# Fitting a nanobody to a mixed surface on a Stenotrophomonas protein

Burying a hydrocarbon side chain is usually favorable, while burying a charge without a partner is costly. Our target, a Stenotrophomonas protein with a peptidase S24/S26A/S26B/S26C domain, presents both at once. Its strands expose valine, isoleucine, leucine and alanine right beside glutamates, with an arginine nearby. A binder has to cover the greasy part without stranding the polar groups.

The target sequence: MTPIVHQPSPPAIGQTPDAHSEFSDTARWATVALTDSQNAPRYVPGDVLVIDLEVTEFRGDALYAVEIDGEALIRYVQVRPAGLYVYALSGIYEGHTIPRAALRVLGLVTYANTLRRV

The starting nanobody: QVQLQESGGGLVQPGGSLRLSCAASGLTIPFGAMSWYRQAPGKERELVATTFLRSGSTQYADSVKGRFTISRDNAKNTVSLQMNSLKPEDTAVYYCNLRDTLNPGKPEYWGQGTQVTVSS

Predicted starting complex, target first:
């Protein structure tokens, strides 16, 4: 089984951060190439997310990998008066407010390497 | 290249136990699920048990709850199915499956199968 490998940015004429070597510890960091548009327009197919797997609970409003009914999903989670609001940025799926104890966090999205057509 | 190798099948008497193992090689999927399916002659392949590799969550078919236990050996990247209180209706070829839960459009990976026969 080959790990999902993010495509590195083409070498820039200037400096390119070496984010991949910083995230080589696969016990802590997951690298995921997106295949859907659920968090468009900010994140689109082909974008690569780096996920901190040590984050296993809600740590504030952010983008997370969460588990719902056995599926891993990339979702924004936001504090609301009635609980935690879980949604995808595109709005193609209806967001939900759930109790904090019901949220199953797989990791925190900490970095994205995005490719845009010029 | 992903390869799944099942082992541990065999012939056992009703009420007996077997432990199946599935070793995965070649690839790591960050948010993977490993499952056991079975297929009896003339029947469709059915899901038996699943373990979600990141969370450790498990799911079981109603027909095996309380009798079968799926577990993972993290050191060996191996998933096992402990089958207790076996019945003749558990007779089937058992297949190991690996899939990416984040990207369900990606191909699933299947083993070759191992035969389990429960017969007096």
């Amino acid at each position: 089984m080959t790990p999902i490998v993010h495509q590195p940015s083409p070498p820039a004429i200037g400096q390119t951060p070496d984010a991949h070597s910083e995230f080589s510890d696969t016990a802590r960091w997951a690298t995921v190439a997106l295949t859907d548009s659920q968090n468009a327009p900010r994140y689109v197919p082909g974008d690569v997310l780096v996920i901190d797997l040590e984050v296993t609970e809600f740590r504030g409003d952010a983008l997370y990998a969460v588990e719902i009914d056995g599926e891993a999903l990339i979702r924004y989670v936001q504090v609301r008066p009635a609980g935690l609001y879980v949604y995808a940025l595109s709005g193609i799926y209806e967001g939900h407010t759930i109790p904090r104890a019901a949220l199953r966090v797989l990791g925190l999205v900490t970095y994205a390497n995005t490719l845009r057509r010029v | 290249q992903v390869q799944l190798q099942e082992s541990g099948g065999g012939l056992v008497q009703p009420g007996g136990s077997l432990r199946l193992s599935c070793a995965a090689s070649g690839l790591t999927i960050p948010f993977g699920a490993m499952s056991w399916y079975r297929q009896a002659p003339g029947k469709e392949r059915e899901l038996v048990a699943t373990t979600f590799l990141r969370s450790g969550s498990t799911q079981y078919a109603d027909s095996v709850k309380g009798r079968f236990t799926i577990s993972r050996d993290n050191a060996k990247n191996t998933v096992s199915l402990q089958m207790n209180s076996l019945k003749p209706e558990d007779t089937a070829v058992y297949y190991c499956n690996l899939r990416d839960t984040l990207n369900p459009g990606k191909p699933e990976y299947w083993g070759q199968g191992t035969q389990v026969t429960v017969s007096s």

Numbering is sequential along each chain, not an antibody scheme. All structures and outcomes here are computed, so experiments could tell a different story.

At the outset, the binder's CDR1 loop lays Phe31 across a hydrophobic patch that includes target Ile51, Leu53, Ala65 and Leu106. CDR2 offers serines to target Glu67 and Arg104, while CDR3 sets Leu102 against target Val32, Ala72, Leu73 and Ile74. This design is the first lead. Every substitution is in the binder, and each mutant is built from and compared with the current lead.

## p.Ile29Arg + p.Ser55Asn + p.Asp100Glu + p.Thr101Ser

This mutant is predicted to diminish binding sharply, and it yields no reliable pose. In the lead, binder Ser55 hydrogen-bonds to target Glu67 and Thr101 rests against target Glu71, while Ile29 and Asp100 make no steady contact. Asparagine may be too long for the serine's bond, but any of the substitutions could be responsible. None is kept.

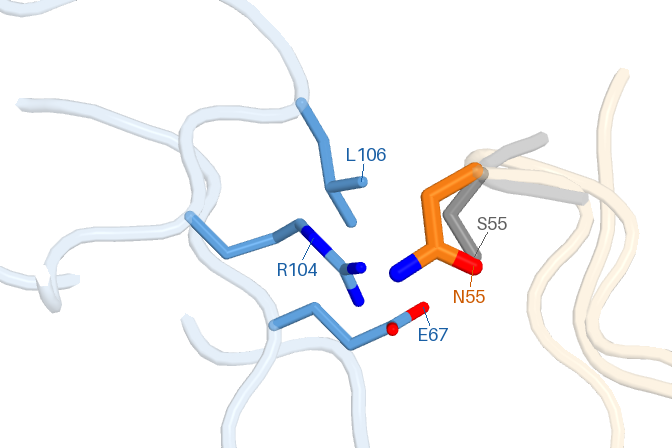
The p.Ser55Asn substitution, laid onto the earlier pose near target Glu67, Arg104 and Leu106, with the old side chain gray, the new one orange and target residues blue. Only one of the repeated predictions is pictured each time, with dashes for its possible hydrogen bonds; the text goes by what most predictions agree on, which may be fewer bonds.

## p.Gly32Ala + p.Phe52Tyr

The pair outperforms in silico and becomes the current lead. Binder position 32 has no steady contact before or after, and Tyr52 lies against target Gly70 as the phenylalanine did. The pose shifts, however. Alanine may stiffen CDR1, and tyrosine's hydroxyl may suit the acidic surroundings, but the contacts settle neither idea.

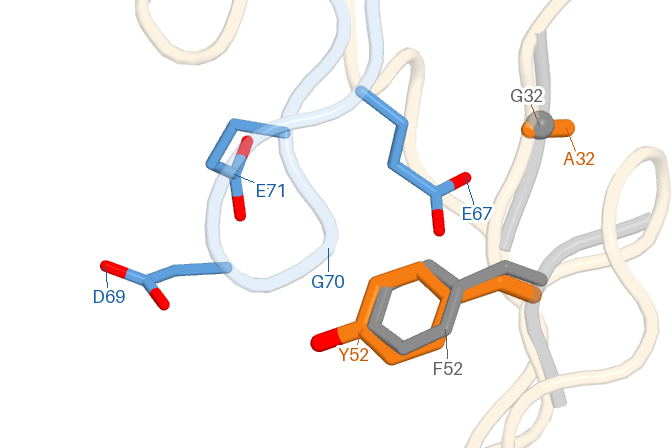
The p.Gly32Ala + p.Phe52Tyr mutant, with target Glu67, Asp69, Gly70 and Glu71.

## p.Ser55Asn + p.Ser57Gly

These CDR2 substitutions are predicted to be severely damaging, and the lead stands. Binder Ser55 and Ser57 hydrogen-bond to target Glu67 and Arg104, respectively, whereas the mutant has no dependable pose. Glycine removes one hydroxyl and asparagine swaps the other for a larger amide. Both Asn55 mutants fare badly, which suggests a need for a small polar group, though neither isolates it.

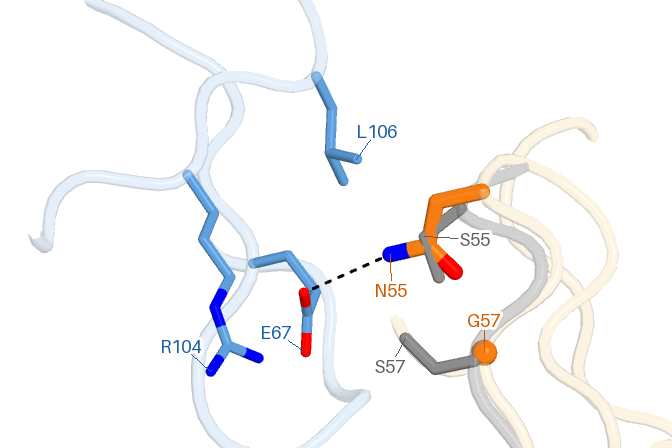
The p.Ser55Asn + p.Ser57Gly mutant, with target Glu67, Arg104 and Leu106.

## p.Arg54Pro

Proline is predicted to be tolerated, with no real gain, so arginine stays. Binder Arg54 leans on target Leu53 and Leu106, and proline keeps only the Leu106 contact. The arginine probably contributes its hydrocarbon stem more than its charge, a job that a compact ring can partly take over.

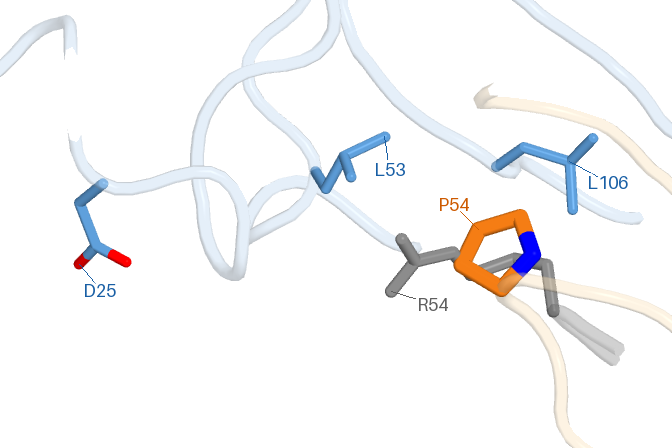
The p.Arg54Pro substitution beside target Asp25, Leu53 and Leu106.

## p.Thr101Asn + p.Asn103Gly

This mutant underperforms badly in silico and is dropped. In the lead, the backbone of binder Thr101 pairs with that of target Ala72, and Asn103 hydrogen-bonds to target Thr35. No credible pose emerges after the swap. Losing both a branched residue and an amide anchor may leave CDR3 too loose to lie along the target strand.

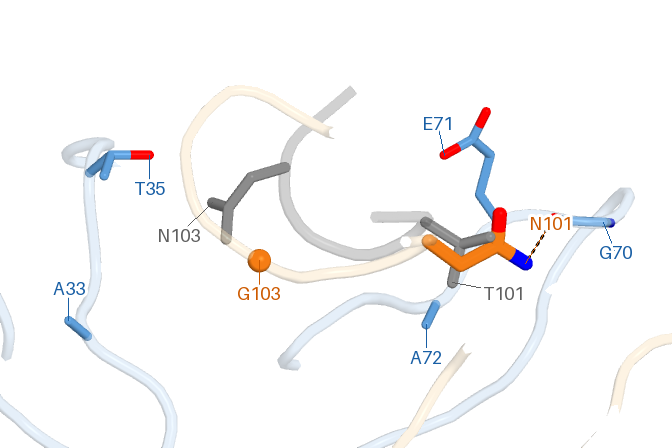
The p.Thr101Asn + p.Asn103Gly mutant, with target Thr35, Glu71 and Ala72.

## p.Phe31Leu + p.Leu102Ile

Together these are predicted to be tolerated, leaving the lead unchanged. Binder Leu31 reaches only target Ala30 and Leu53, far less of the patch than phenylalanine covers. Ile102 holds target Val32, Ala72 and Ile74 but loses Leu73. The binder's hydrogen bonds to target Ala72 and Thr35 also go, as does Arg54's contact with target Leu106.

In exchange, binder Arg54 bonds to the backbone of target Ala27 and Leu53, and Pro30 meets target Thr26. Those gains may offset the losses.

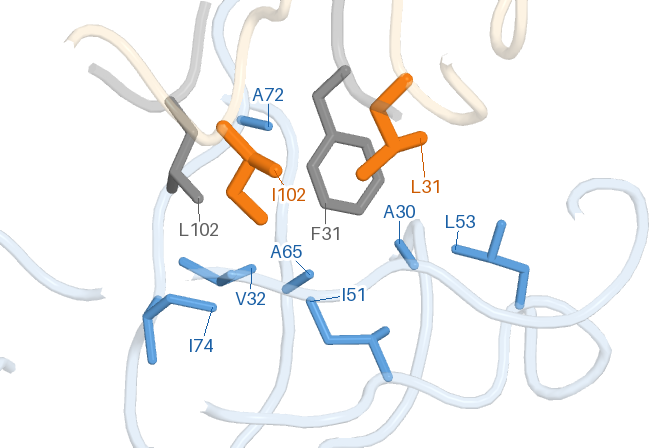
The p.Phe31Leu + p.Leu102Ile mutant among target Ala30, Val32, Ile51, Leu53, Ala72 and Ile74.

## p.Thr101Ile

This single substitution is predicted to boost binding and is carried forward. Isoleucine keeps the backbone hydrogen bond to target Ala72 and adds packing against Glu71 and Ala72. Nearby, binder Asn103 trades target Thr35 for hydrogen bonds to Gln38, Glu71 and the Ala72 backbone. The gain comes despite losing binder Arg99's salt bridge with target Glu71 and Phe31's contact with target Val32.

Like threonine, isoleucine branches at its beta carbon, which favors an extended backbone. It plausibly preserves that shape while adding hydrocarbon that seats the loop against the strand.

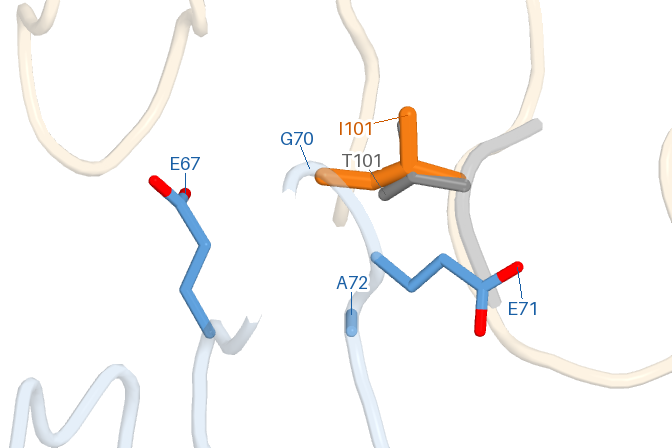
The p.Thr101Ile substitution beside target Glu67, Gly70, Glu71 and Ala72.

## p.Tyr52Leu + p.Leu102Phe

The combination is predicted to diminish binding and is not kept. Binder Leu52 touches target Glu67 and Gly70, as tyrosine does. Phe102 retains target Val32, Ala72 and Ile74 and adds Leu34. Binder Phe31 and Ser57 even regain target Val32 and Glu67, respectively.

But binder Asn103 falls back to target Thr35, giving up its bonds to Gln38, Glu71 and Ala72. The bulkier ring next door may displace it, although the loss of tyrosine could also matter.

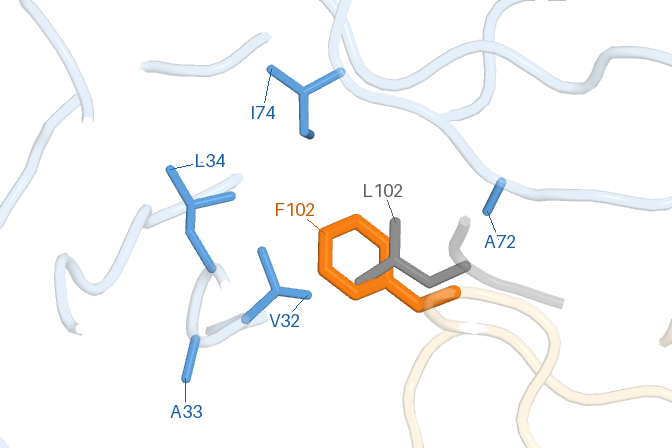
The p.Leu102Phe substitution among target Val32, Leu34, Ala72 and Ile74.

## p.Thr28Ser + p.Ile29Val + p.Gly105Ser + p.Pro107Glu

This set is predicted to be advantageous, and the whole of it enters the current lead. None of the replaced residues has a steady target contact, and among the new ones only Glu107 grazes target Pro3. The pose shifts, bringing binder Leu53 and Asn77 against target Phe23, whose backbone accepts a hydrogen bond from binder Arg72. The benefit may be indirect, through loop shape, and cannot be assigned to one substitution.

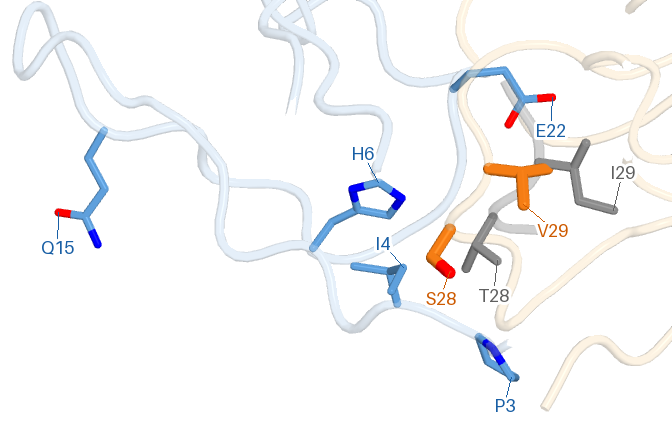
The p.Thr28Ser and p.Ile29Val substitutions, with target Pro3, Ile4, His6, Gln15 and Glu22.

## p.Gly26Ala + p.Leu102Thr

The mutant underperforms by a wide margin in silico and is discarded. Binder position 26 makes no steady contact either way. Where Leu102 nestles among target Val32, Ala72 and Ile74, threonine merely brushes the first two. As the pose shifts, binder Asn103 loses its bonds to target Gln38 and Glu71, and Ser55 leaves target Arg104, though Arg54 picks up target Leu106. A short, polar side chain is probably a poor filler for this greasy spot.

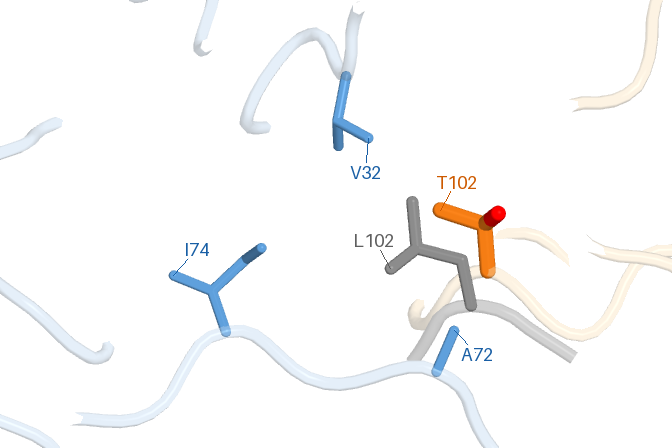
The p.Leu102Thr substitution facing target Val32, Ala72 and Ile74.

## p.Gly26Asn + p.Ser28Thr

These substitutions, the second restoring the original threonine, are predicted to boost binding and are adopted. Neither binder position contacts the target steadily, before or after. The pose shifts again and the contacts with target Phe23 disappear, so those appear dispensable. The contacts do not explain the gain.

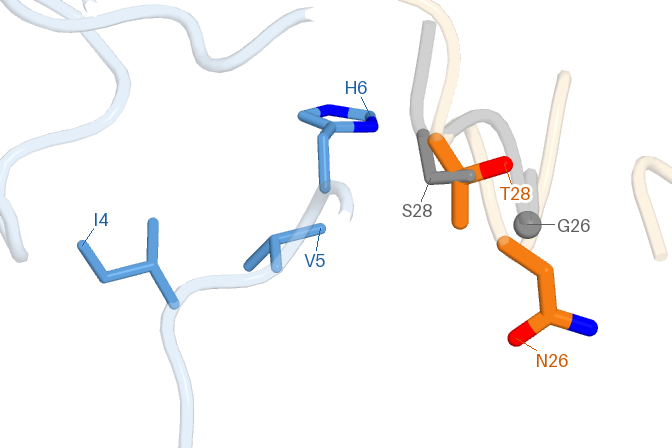
The p.Gly26Asn + p.Ser28Thr mutant, with target Ile4, Val5 and His6.

## p.Tyr52Arg + p.Ile101Leu

This pair underperforms in silico, so the current lead stays. Arginine might seem a natural partner for target Glu67, yet it only skims Glu67 and Gly70, where tyrosine sits snugly. Binder Leu101 keeps the backbone bond to target Ala72 but loses isoleucine's packing on Glu71 and Ala72. Binder Ser55 and Ser57 also let go of target Arg104. Shape seems to matter more here than charge or greasiness alone.

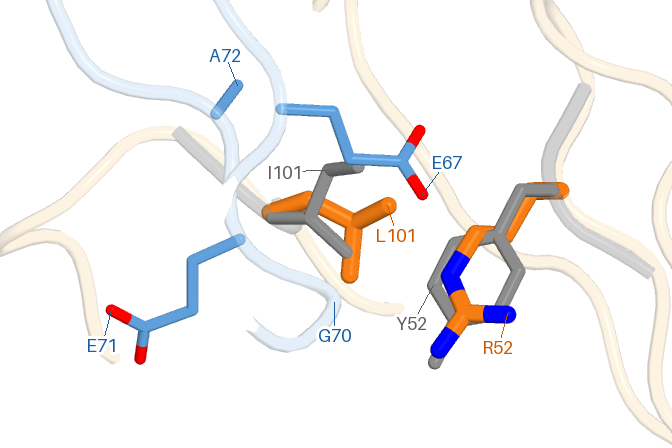
The p.Tyr52Arg + p.Ile101Leu mutant beside target Glu67, Gly70, Glu71 and Ala72.

## p.Thr28Asp + p.Arg54Ser + p.Ile101Phe + p.Asn103Glu

The set is predicted to be highly damaging and is left behind, with no trustworthy pose. Binder Thr28 has no steady contact to lose, but Arg54 rests on target Leu53, and Ile101 and Asn103 grip target Glu71 and Ala72. Glutamate at 103 would replace a hydrogen-bond donor with a negative charge beside target Glu71. That repulsion is one plausible cause, and crowding by Phe101 is another.

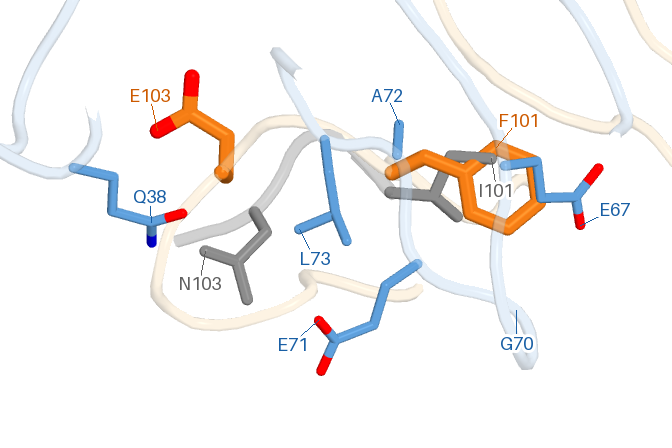
The p.Ile101Phe and p.Asn103Glu substitutions, with target Gln38, Glu71, Ala72 and Leu73.

## p.Arg54Tyr + p.Arg99His

Replacing both arginines is predicted to diminish binding steeply, and the lead is retained. Binder Arg54 lies on target Leu53, while Arg99 only grazes target Gly70. The mutant gives no convincing pose. Since proline is tolerated at 54 in an earlier lead, lost charge there is an unlikely explanation. Tyrosine's bulk, or the removal of Arg99 near an acidic surface, may matter more.

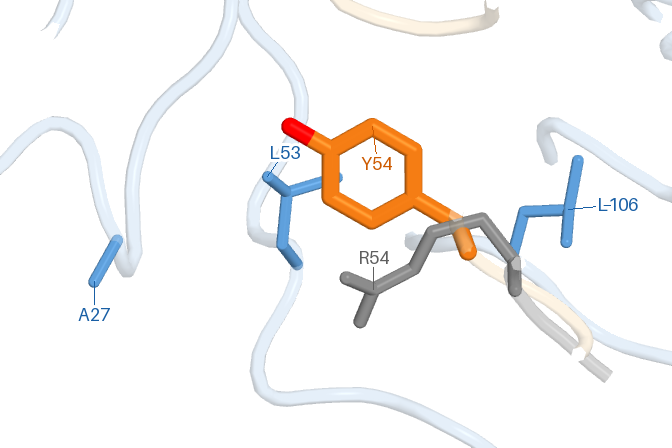
The p.Arg54Tyr substitution near target Ala27, Leu53 and Leu106.

## p.Val29Ile

This reversion is predicted to be neutral, and valine stays. Neither residue at binder position 29 makes steady target contact, consistent with an extra carbon counting for little. It also hints that p.Ile29Val was not the source of the earlier gain.

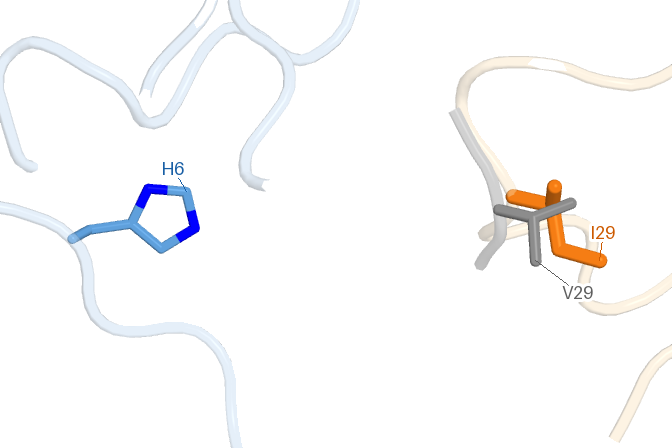
The p.Val29Ile substitution, with target His6.

## p.Ser57Ala + p.Ile101Tyr

This mutant falls far short of the lead in silico and is rejected. No reliable pose is found. Alanine removes the hydroxyl that binder Ser57 offers target Arg104, and tyrosine puts a large ring where Ile101 fits against target Glu71 and Ala72. Either could be costly, and both echo earlier losses with Gly57 and Phe101.

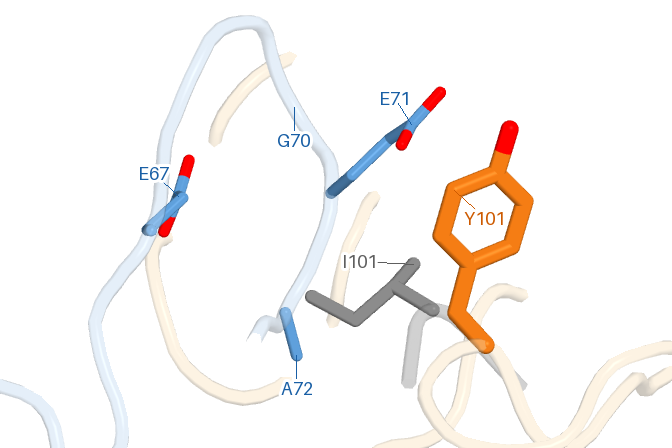
The p.Ser57Ala mutant's partner substitution, p.Ile101Tyr, beside target Glu67, Gly70, Glu71 and Ala72.

## p.Tyr52Arg + p.Arg54Phe + p.Ser55Ile + p.Pro104Asn

These substitutions are predicted to be severely damaging, and none is carried forward. In the lead, binder Tyr52 covers target Glu67 and Gly70, Arg54 meets target Leu53, Ser55 bonds to target Glu67, and Pro104 rests on target Asp36. The mutant has no credible pose. Isoleucine cannot supply serine's side-chain hydrogen bond, but with so much altered, that is only one suspect.

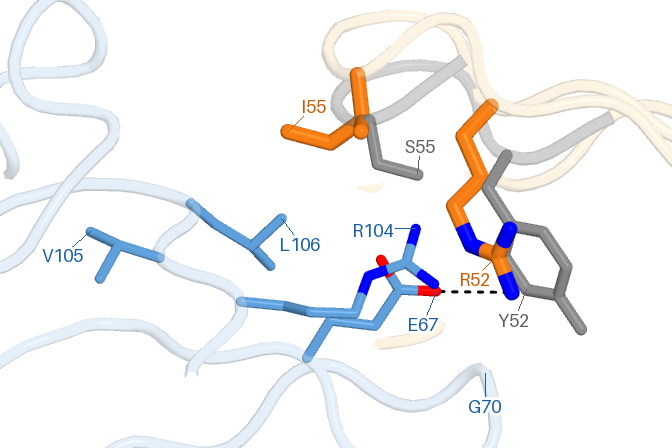
The p.Tyr52Arg and p.Ser55Ile substitutions, with target Glu67, Gly70, Arg104 and Leu106.

## The resulting design

The best design overall is the lead established by p.Gly26Asn + p.Ser28Thr. Relative to the start, it carries p.Gly26Asn + p.Ile29Val + p.Gly32Ala + p.Phe52Tyr + p.Thr101Ile + p.Gly105Ser + p.Pro107Glu. It far outperforms the starting nanobody in silico, with a confidently modelled interface.

Its sequence: QVQLQESGGGLVQPGGSLRLSCAASNLTVPFAAMSWYRQAPGKERELVATTYLRSGSTQYADSVKGRFTISRDNAKNTVSLQMNSLKPEDTAVYYCNLRDILNPSKEEYWGQGTQVTVSS

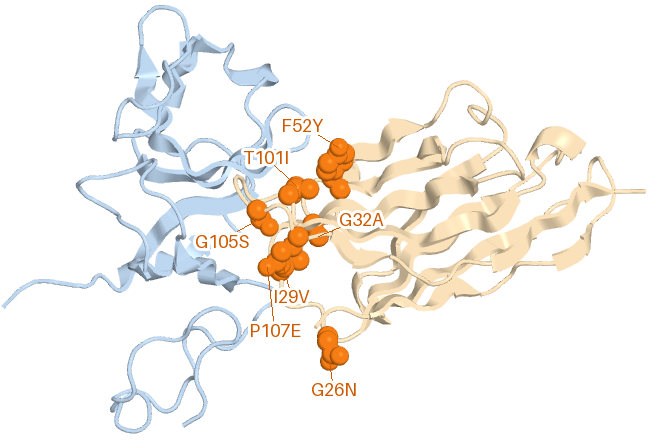
The whole final complex, with the target pale blue, the binder pale orange and side chains that differ from the start as orange spheres.

## What this target wants

The predictions favor a CDR3 that pairs its backbone with target Ala72. Isoleucine at binder position 101 is the only improvement traced to a single substitution. Position 102 suits a medium-sized aliphatic residue, leucine or apparently isoleucine, against target Val32, Ala72 and Ile74. Asparagine at 103 supplies hydrogen bonds to target Gln38 and Glu71.

In CDR1, the favored design spreads Phe31 over the target's Ile51, Leu53, Ala65, Ala72 and Leu106 patch, though a mutant with leucine there is tolerated. In CDR2, the predictions favor tyrosine at 52 over target Glu67 and Gly70, arginine or proline at 54, and small hydroxyl groups at 55 and 57 for target Glu67 and Arg104. Positions without steady contacts can also help, for reasons that remain unclear.

The predictions disfavor mutants that replace either CDR2 serine, put arginine at 52 or an aromatic ring at 54 or 101, use threonine or phenylalanine at 102, or remove the amide at 103. Those warnings all come from combined substitutions, so each is provisional.